# A nanobody against a Thalassomonas Hpt domain protein

The target was an Hpt domain-containing protein from Thalassomonas, and the binder a nanobody of 117 residues. Every structure and change in binding described here was computed, and none was measured.

Target sequence: MLDLYMQQSRLYLDEISAAVTEDSQDKWQDRCHKMKGAAGSIGLKQLHAKLVVAEKFTEGQNQKRQLLTEILALNDSAVAAFKSWLEQL

Starting design: QVQLQESGGGLVQAGGSLRLSCKASGITVKKNIMTWYRQAPGKERELVALILRAGLTYTVDSVKGRFTISRDNVQNTVYLEMNNLKPEDTAVYYCNAETGSSGKEYWGQGTQVTVSS

Residues are numbered sequentially along each chain, not by an antibody scheme. The starting design sat against a helical surface of the target. Ile33 of its CDR1 lay on the target's Arg10, Leu11 and Asp14, and Glu98 of CDR3 on Gln7 and Leu11. From CDR2, Leu52 and Arg53 met Asp14, the arginine through a salt bridge and a backbone hydrogen bond. Further along that loop, Leu56 and Tyr58 covered the target's Leu68, Leu72, Ala73 and Asp76. In the framework, Tyr37 hydrogen-bonded to the target's Arg10, while Glu44 lay near the like charge of Glu87.

Each mutant was built on the best design up to that point, called the parent, and compared with it.

## 1. Tyr58 and Gly103

With histidine in place of Tyr58 and lysine in place of Gly103, predicted binding was stronger than in the starting design. His58, in CDR2, kept the tyrosine's packing on the target's Leu72 and Asp76 and its hydrogen bond to Asp76, but no longer reached Ala73. In CDR3, where glycine had only grazed the target, Lys103 made a backbone hydrogen bond to Gln7. Neither edit can be credited separately, and both passed into the new parent.

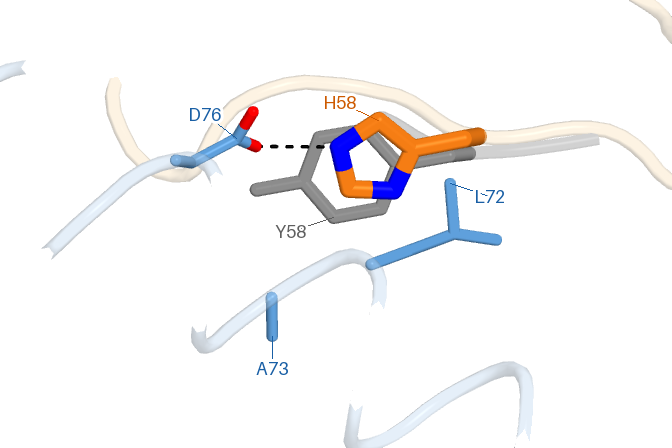
Histidine in place of Tyr58, with the old side chain gray, the new one orange, and the target's Leu72, Ala73 and Asp76 blue. Here and below, any dashes link polar atoms that lie close in one sampled model; a bond that most other predictions lack is treated as absent in the text.

## 2. Ala54

Introduced into the parent, serine in place of Ala54 produced a predicted loss in binding. This CDR2 residue still rested on the target's Ser17 and even added a hydrogen bond to it, so the contacts do not explain the loss. Perhaps the bond did not repay the cost of taking water from two hydroxyls. Alanine stayed.

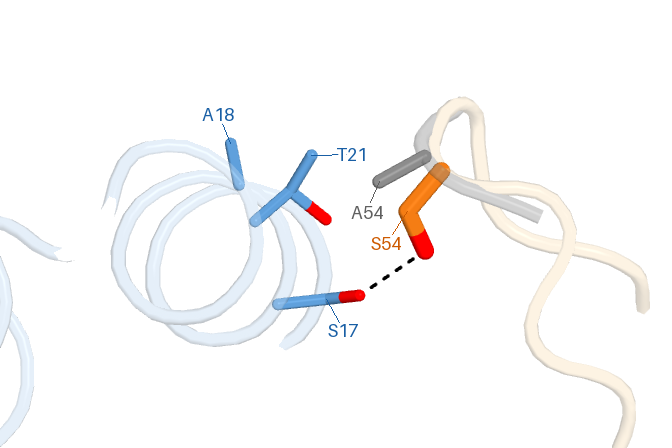
Serine in place of Ala54, with the target's Ser17, Ala18 and Thr21.

## 3. Leu52

The mutant with glycine in place of Leu52 was predicted to have much lower affinity. The CDR2 leucine had packed against the target's Asp14, whereas the mutant could not be placed reliably on the target at all. Lost packing or a looser loop might have mattered in this parent, which was retained.

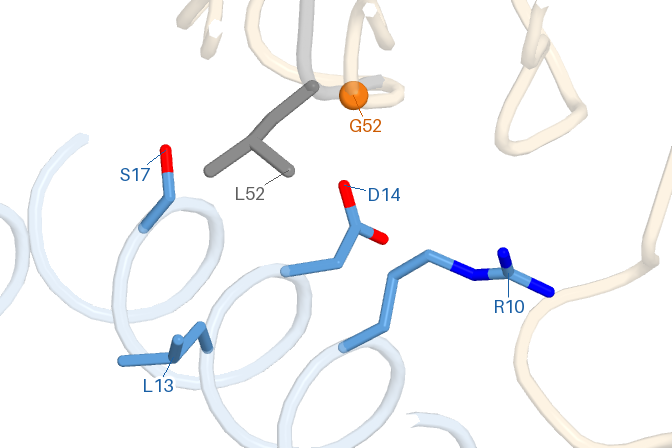
Glycine in place of Leu52, with the target's Arg10, Leu13, Asp14 and Ser17.

## 4. Glu98

Given leucine in place of Glu98, the mutant far outperformed the parent in predicted binding. In the parent, this CDR3 glutamate had formed a salt bridge with the target's Arg10 and touched Leu11. Leucine gave up the charge and packed against Gln7, Arg10 and Leu11 together. Arg10 also gained a hydrogen bond from the binder's Asn96 and packing from Ile33, and framework Arg45 made a backbone hydrogen bond to the target's Lys83.

My reading is that Leu11 and the aliphatic stems of its neighbours form a patch better served by a hydrophobic side chain than by a carboxylate. This mutant became the parent.

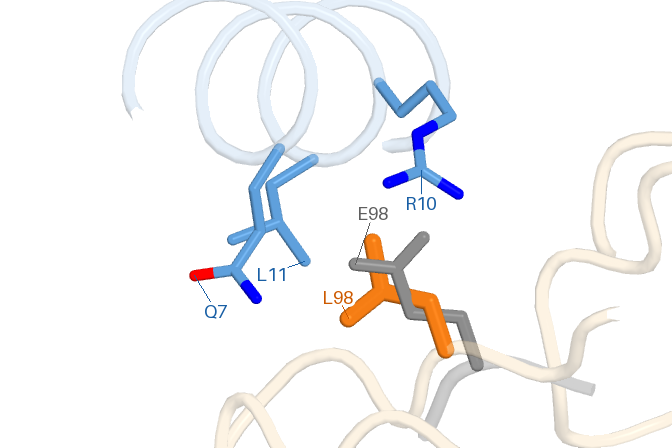
Leucine in place of Glu98, with the target's Gln7, Arg10 and Leu11.

## 5. Leu98

With serine in place of Leu98, the nanobody was expected to bind much more weakly. Serine only brushed the target's Arg10 and Leu11 and missed Gln7. Nearby, the binder's Lys103 lost its packing on Leu11 and Glu105 its hydrogen bond to Gln7. Removing the original charge was evidently not enough, and the site seemed to need nonpolar bulk. Leucine was kept.

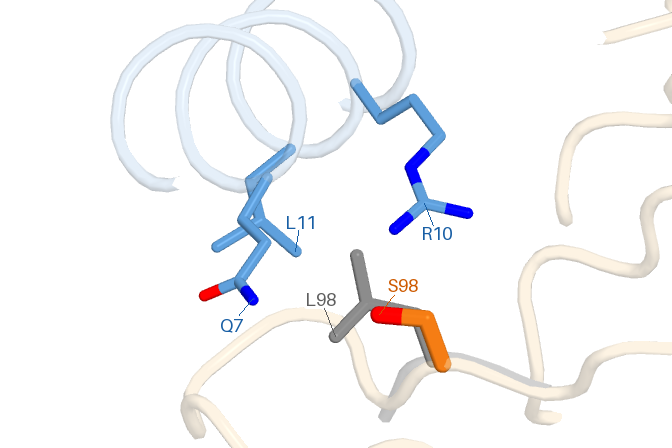
Serine in place of Leu98, with the target's Gln7, Arg10 and Leu11.

## 6. Leu52

With glycine in place of Leu52, now on the parent carrying Leu98, modelled binding was about as strong as before. Contact with the target's Asp14 nearly vanished, and the binder's Leu56 shifted from the target's Leu68 to Ser17. The same edit had been very costly earlier, so the improved CDR3 contacts may have made this packing dispensable. With no gain, the parent stood.

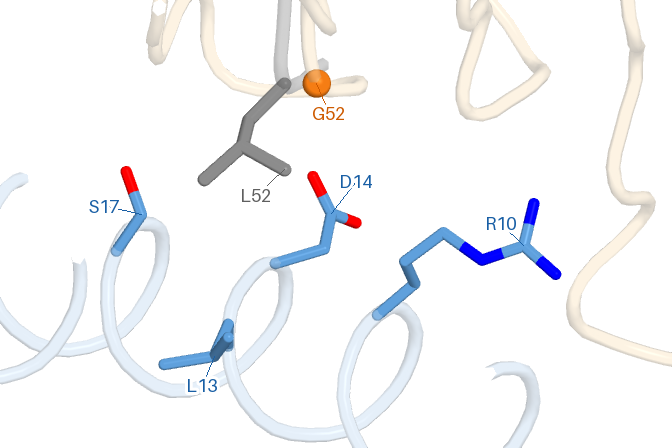
Glycine in place of Leu52, with the target's Arg10, Leu13, Asp14 and Ser17.

## 7. Leu52

Valine in place of Leu52 produced a large predicted loss in binding. No dependable model of the complex emerged to compare with leucine's contact on the target's Asp14. Since this parent tolerated glycine, lost bulk alone was an unlikely cause. Valine branches right beside the backbone, which may have crowded the site or disturbed CDR2. It was not adopted.

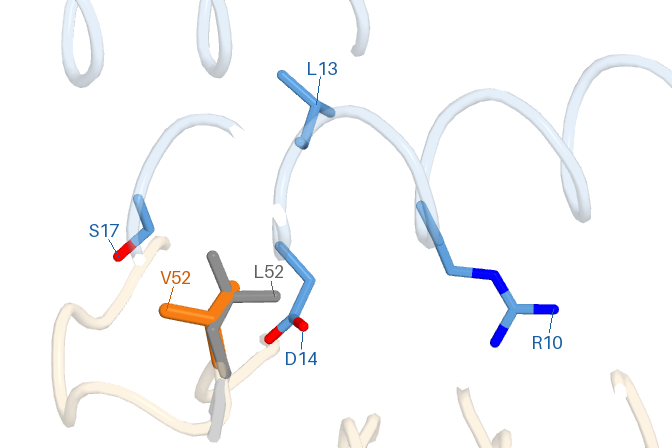
Valine in place of Leu52, with the target's Arg10, Leu13, Asp14 and Ser17.

## 8. Gly100

Glutamine in place of Gly100 was predicted to enhance affinity. The CDR3 glycine had scarcely reached the target's Leu11. Glutamine packed on Leu11 and Glu15 and hydrogen-bonded to Asp14, Glu15 and the Leu11 backbone, although the binder's Ile33 slipped off Arg10. A long, neutral amide probably suited this spot because it could donate hydrogen bonds to the acids while its stem lay on the leucine. The edit was carried into the new parent.

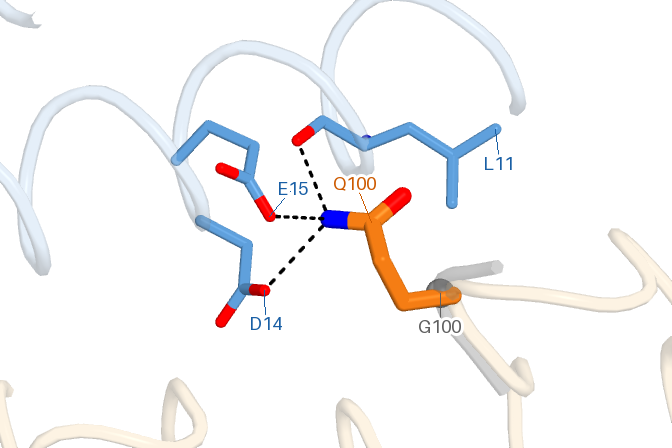
Glutamine in place of Gly100, with the target's Leu11, Asp14 and Glu15.

## 9. Arg53 and Leu56

With lysine in place of Arg53 and alanine in place of Leu56, the parent remained the better predicted binder. Arginine had formed salt bridges with both Asp14 and Glu15 of the target, and lysine kept its contacts with Asp14 alone. Alanine lost the packing on Leu68 and only skimmed Ser17. The binder's His58 and Gln100 also shed hydrogen bonds. Either CDR2 edit could have been responsible, and neither was kept.

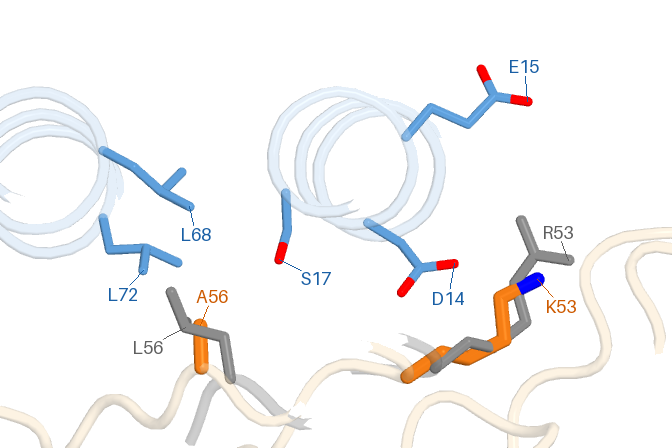
Lysine in place of Arg53 and alanine in place of Leu56, with the target's Asp14, Glu15, Ser17, Leu68 and Leu72.

## 10. Thr35 and Leu52

With leucine in place of Thr35 and histidine in place of Leu52, the nanobody was predicted to bind far more weakly. In the parent, Thr35 of CDR1 had just reached the target's Arg10, and Leu52 had lain on Asp14. The mutant had no trustworthy binding pose, so crowding by either new side chain is only a guess. Both edits were dropped.

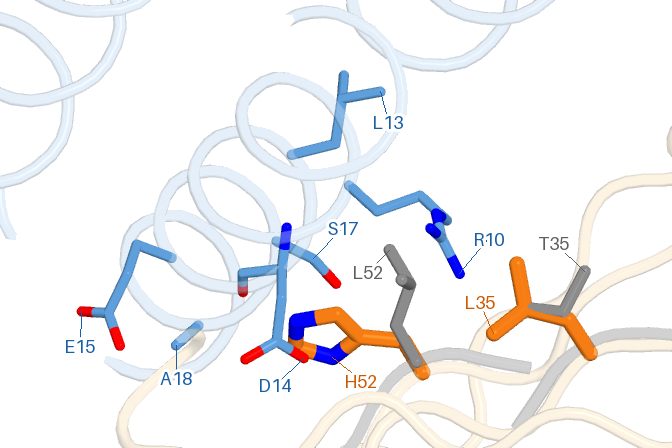
Histidine in place of Leu52 and leucine in place of Thr35, laid onto the parent's pose, with the target's Arg10, Leu13, Asp14, Glu15, Ser17 and Ala18.

## 11. His58

In the mutant with asparagine in place of His58, computed binding was weaker than in the parent. Asparagine preserved the contact with the target's Leu72 and the hydrogen bond to Asp76, but no longer packed against that aspartate. The binder's Val60 also left Asp76, and Arg45 lost its bond to Lys83. The hydrogen bond alone apparently could not replace the cover a ring gave, so histidine stayed.

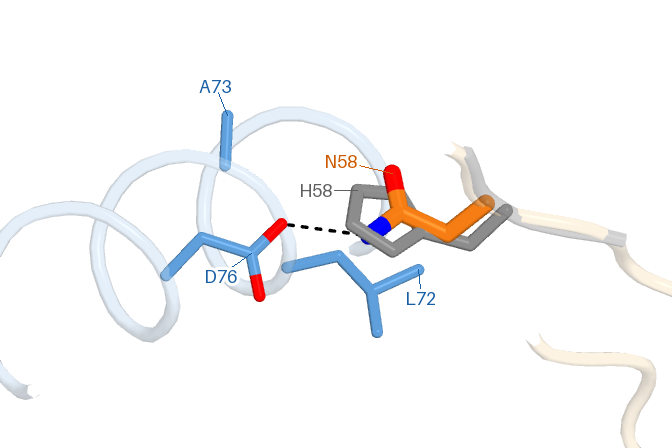
Asparagine in place of His58, with the target's Leu72, Ala73 and Asp76.

## 12. Leu52 and Arg53

Together, lysine in place of Leu52 and histidine in place of Arg53 brought a steep predicted loss in binding. They replaced the leucine lying on the target's Asp14 and the arginine bridging Asp14 and Glu15, and the complex could no longer be modelled with confidence. Moving the positive charge one position along evidently did not preserve the interface, though the two effects cannot be separated. The parent was unchanged.

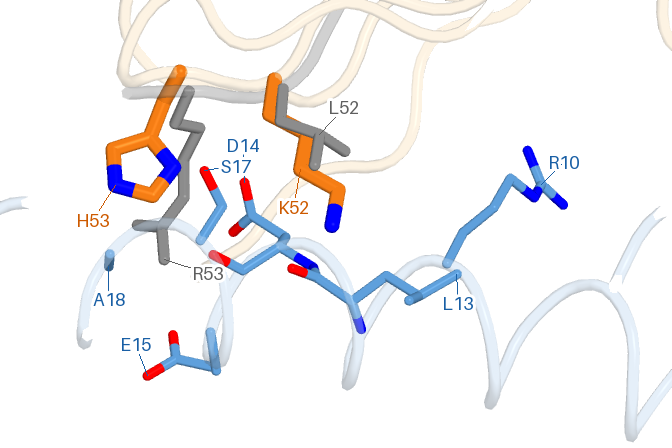
Lysine in place of Leu52 and histidine in place of Arg53, laid onto the parent's pose, with the target's Arg10, Leu13, Asp14, Glu15, Ser17 and Ala18.

## 13. Leu52

Isoleucine in place of Leu52 was predicted to lower affinity sharply. Where leucine had sat against the target's Asp14, its isomer yielded no credible bound arrangement. Isoleucine matches leucine in size but branches beside the backbone as valine does, which suggests that shape was the problem. Leucine remained.

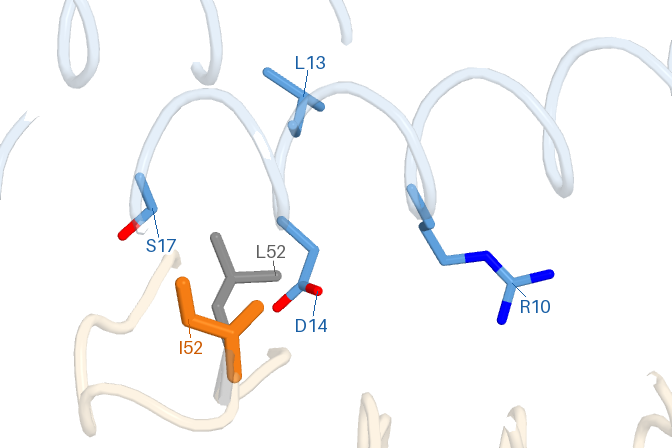
Isoleucine in place of Leu52, laid onto the parent's pose, with the target's Arg10, Leu13, Asp14 and Ser17.

## 14. His58

Valine in place of His58 left the parent ahead in predicted binding. Valine still touched the target's Leu72 but lost both the packing and the hydrogen bond at Asp76, and the binder's Asp61 came near that same negative charge. A small hydrophobic residue seemed to serve only half of this mixed site, and it was set aside.

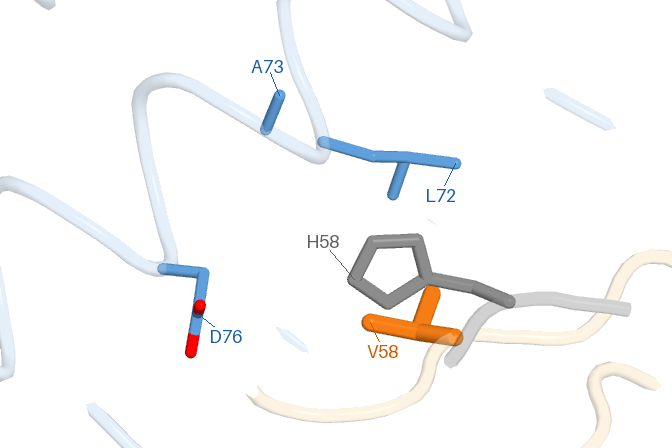
Valine in place of His58, with the target's Leu72, Ala73 and Asp76.

## 15. Leu50 and Leu98

With phenylalanine in place of Leu50 and isoleucine in place of Leu98, the nanobody was expected to bind much less strongly. Phe50, in CDR2, kept the contact with the target's Arg10 and added Leu72, while the binder's Leu47 gained contacts with Met6 and Arg10. Ile98, however, held only Leu11, losing Gln7 and Arg10, and the hydrogen bonds from the binder's His58 and Arg45 disappeared. The ring may have shifted the interface, or isoleucine may have fitted poorly. Neither edit went forward.

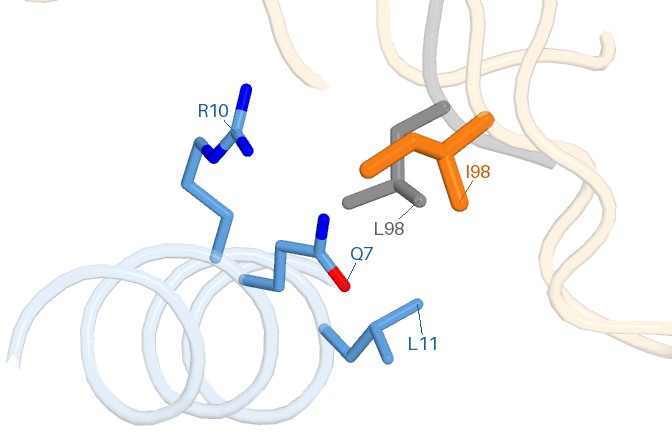
Isoleucine in place of Leu98, with the target's Gln7, Arg10 and Leu11.

## 16. Thr35

With glutamate in place of Thr35, predicted binding was about as strong as in the parent. Threonine had hardly touched the target's Arg10, whereas glutamate packed against it and formed a salt bridge. However, the binder's Tyr37 lost its hydrogen bond to that arginine, Arg45 its bond to Lys83, and Val60 its contact with Asp76. The gains and losses may have cancelled, and threonine was retained.

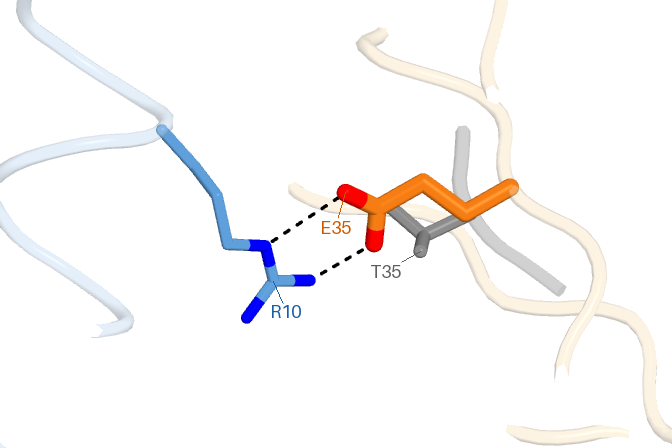
Glutamate in place of Thr35, with the target's Arg10.

## The final design

The best design was the eighth mutant, which differed from the start in carrying His58, Leu98, Gln100 and Lys103. Its interface was modelled with confidence, and its predicted binding was far better than that of the starting design.

Final sequence: QVQLQESGGGLVQAGGSLRLSCKASGITVKKNIMTWYRQAPGKERELVALILRAGLTHTVDSVKGRFTISRDNVQNTVYLEMNNLKPEDTAVYYCNALTQSSKKEYWGQGTQVTVSS

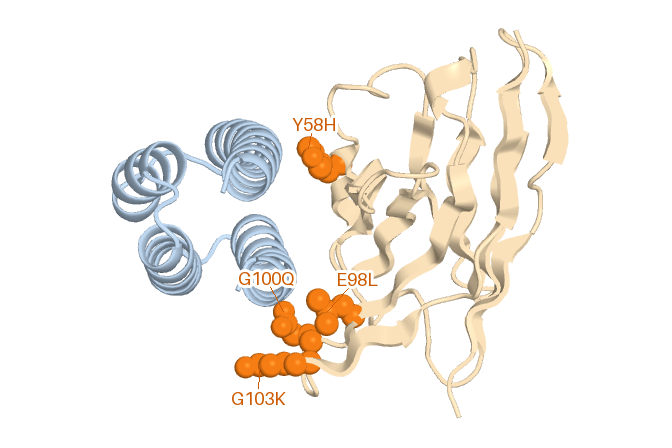
The whole final complex, with the target pale blue, the binder pale orange, and the side chains that differ from the start as orange spheres.

## What this target wants from a binder

The predictions favor an interface centred on the target's Gln7, Arg10, Leu11, Asp14 and Glu15. The clearest preference was for leucine at binder position 98, covering the first three. A hydrogen-bond donor with reach, glutamine at position 100, suited the two acids, which Arg53 also bridged. Lys103 contacted Gln7 and Leu11, though its contribution was never isolated. The target's Arg10 already had polar partners in the binder's Tyr37, Asn96 and Glu105, and another acid at position 35 brought no predicted gain.

At the second patch, around the target's Leu72 and Asp76, the predictions favor a ring at binder position 58 that can both pack and hydrogen-bond, with histidine preferred to asparagine or valine. Leu56 supplied the neighbouring contact with the target's Leu68.

On the binder, they argue against glutamate or serine at 98, serine at 54, and valine or isoleucine at 52. Leucine was the safest residue at 52, since glycine was tolerated only in a parent that already carried Leu98. Throughout, a new hydrogen bond or salt bridge was no guarantee of better predicted binding, and the single edits that helped both added packing around the target's Leu11.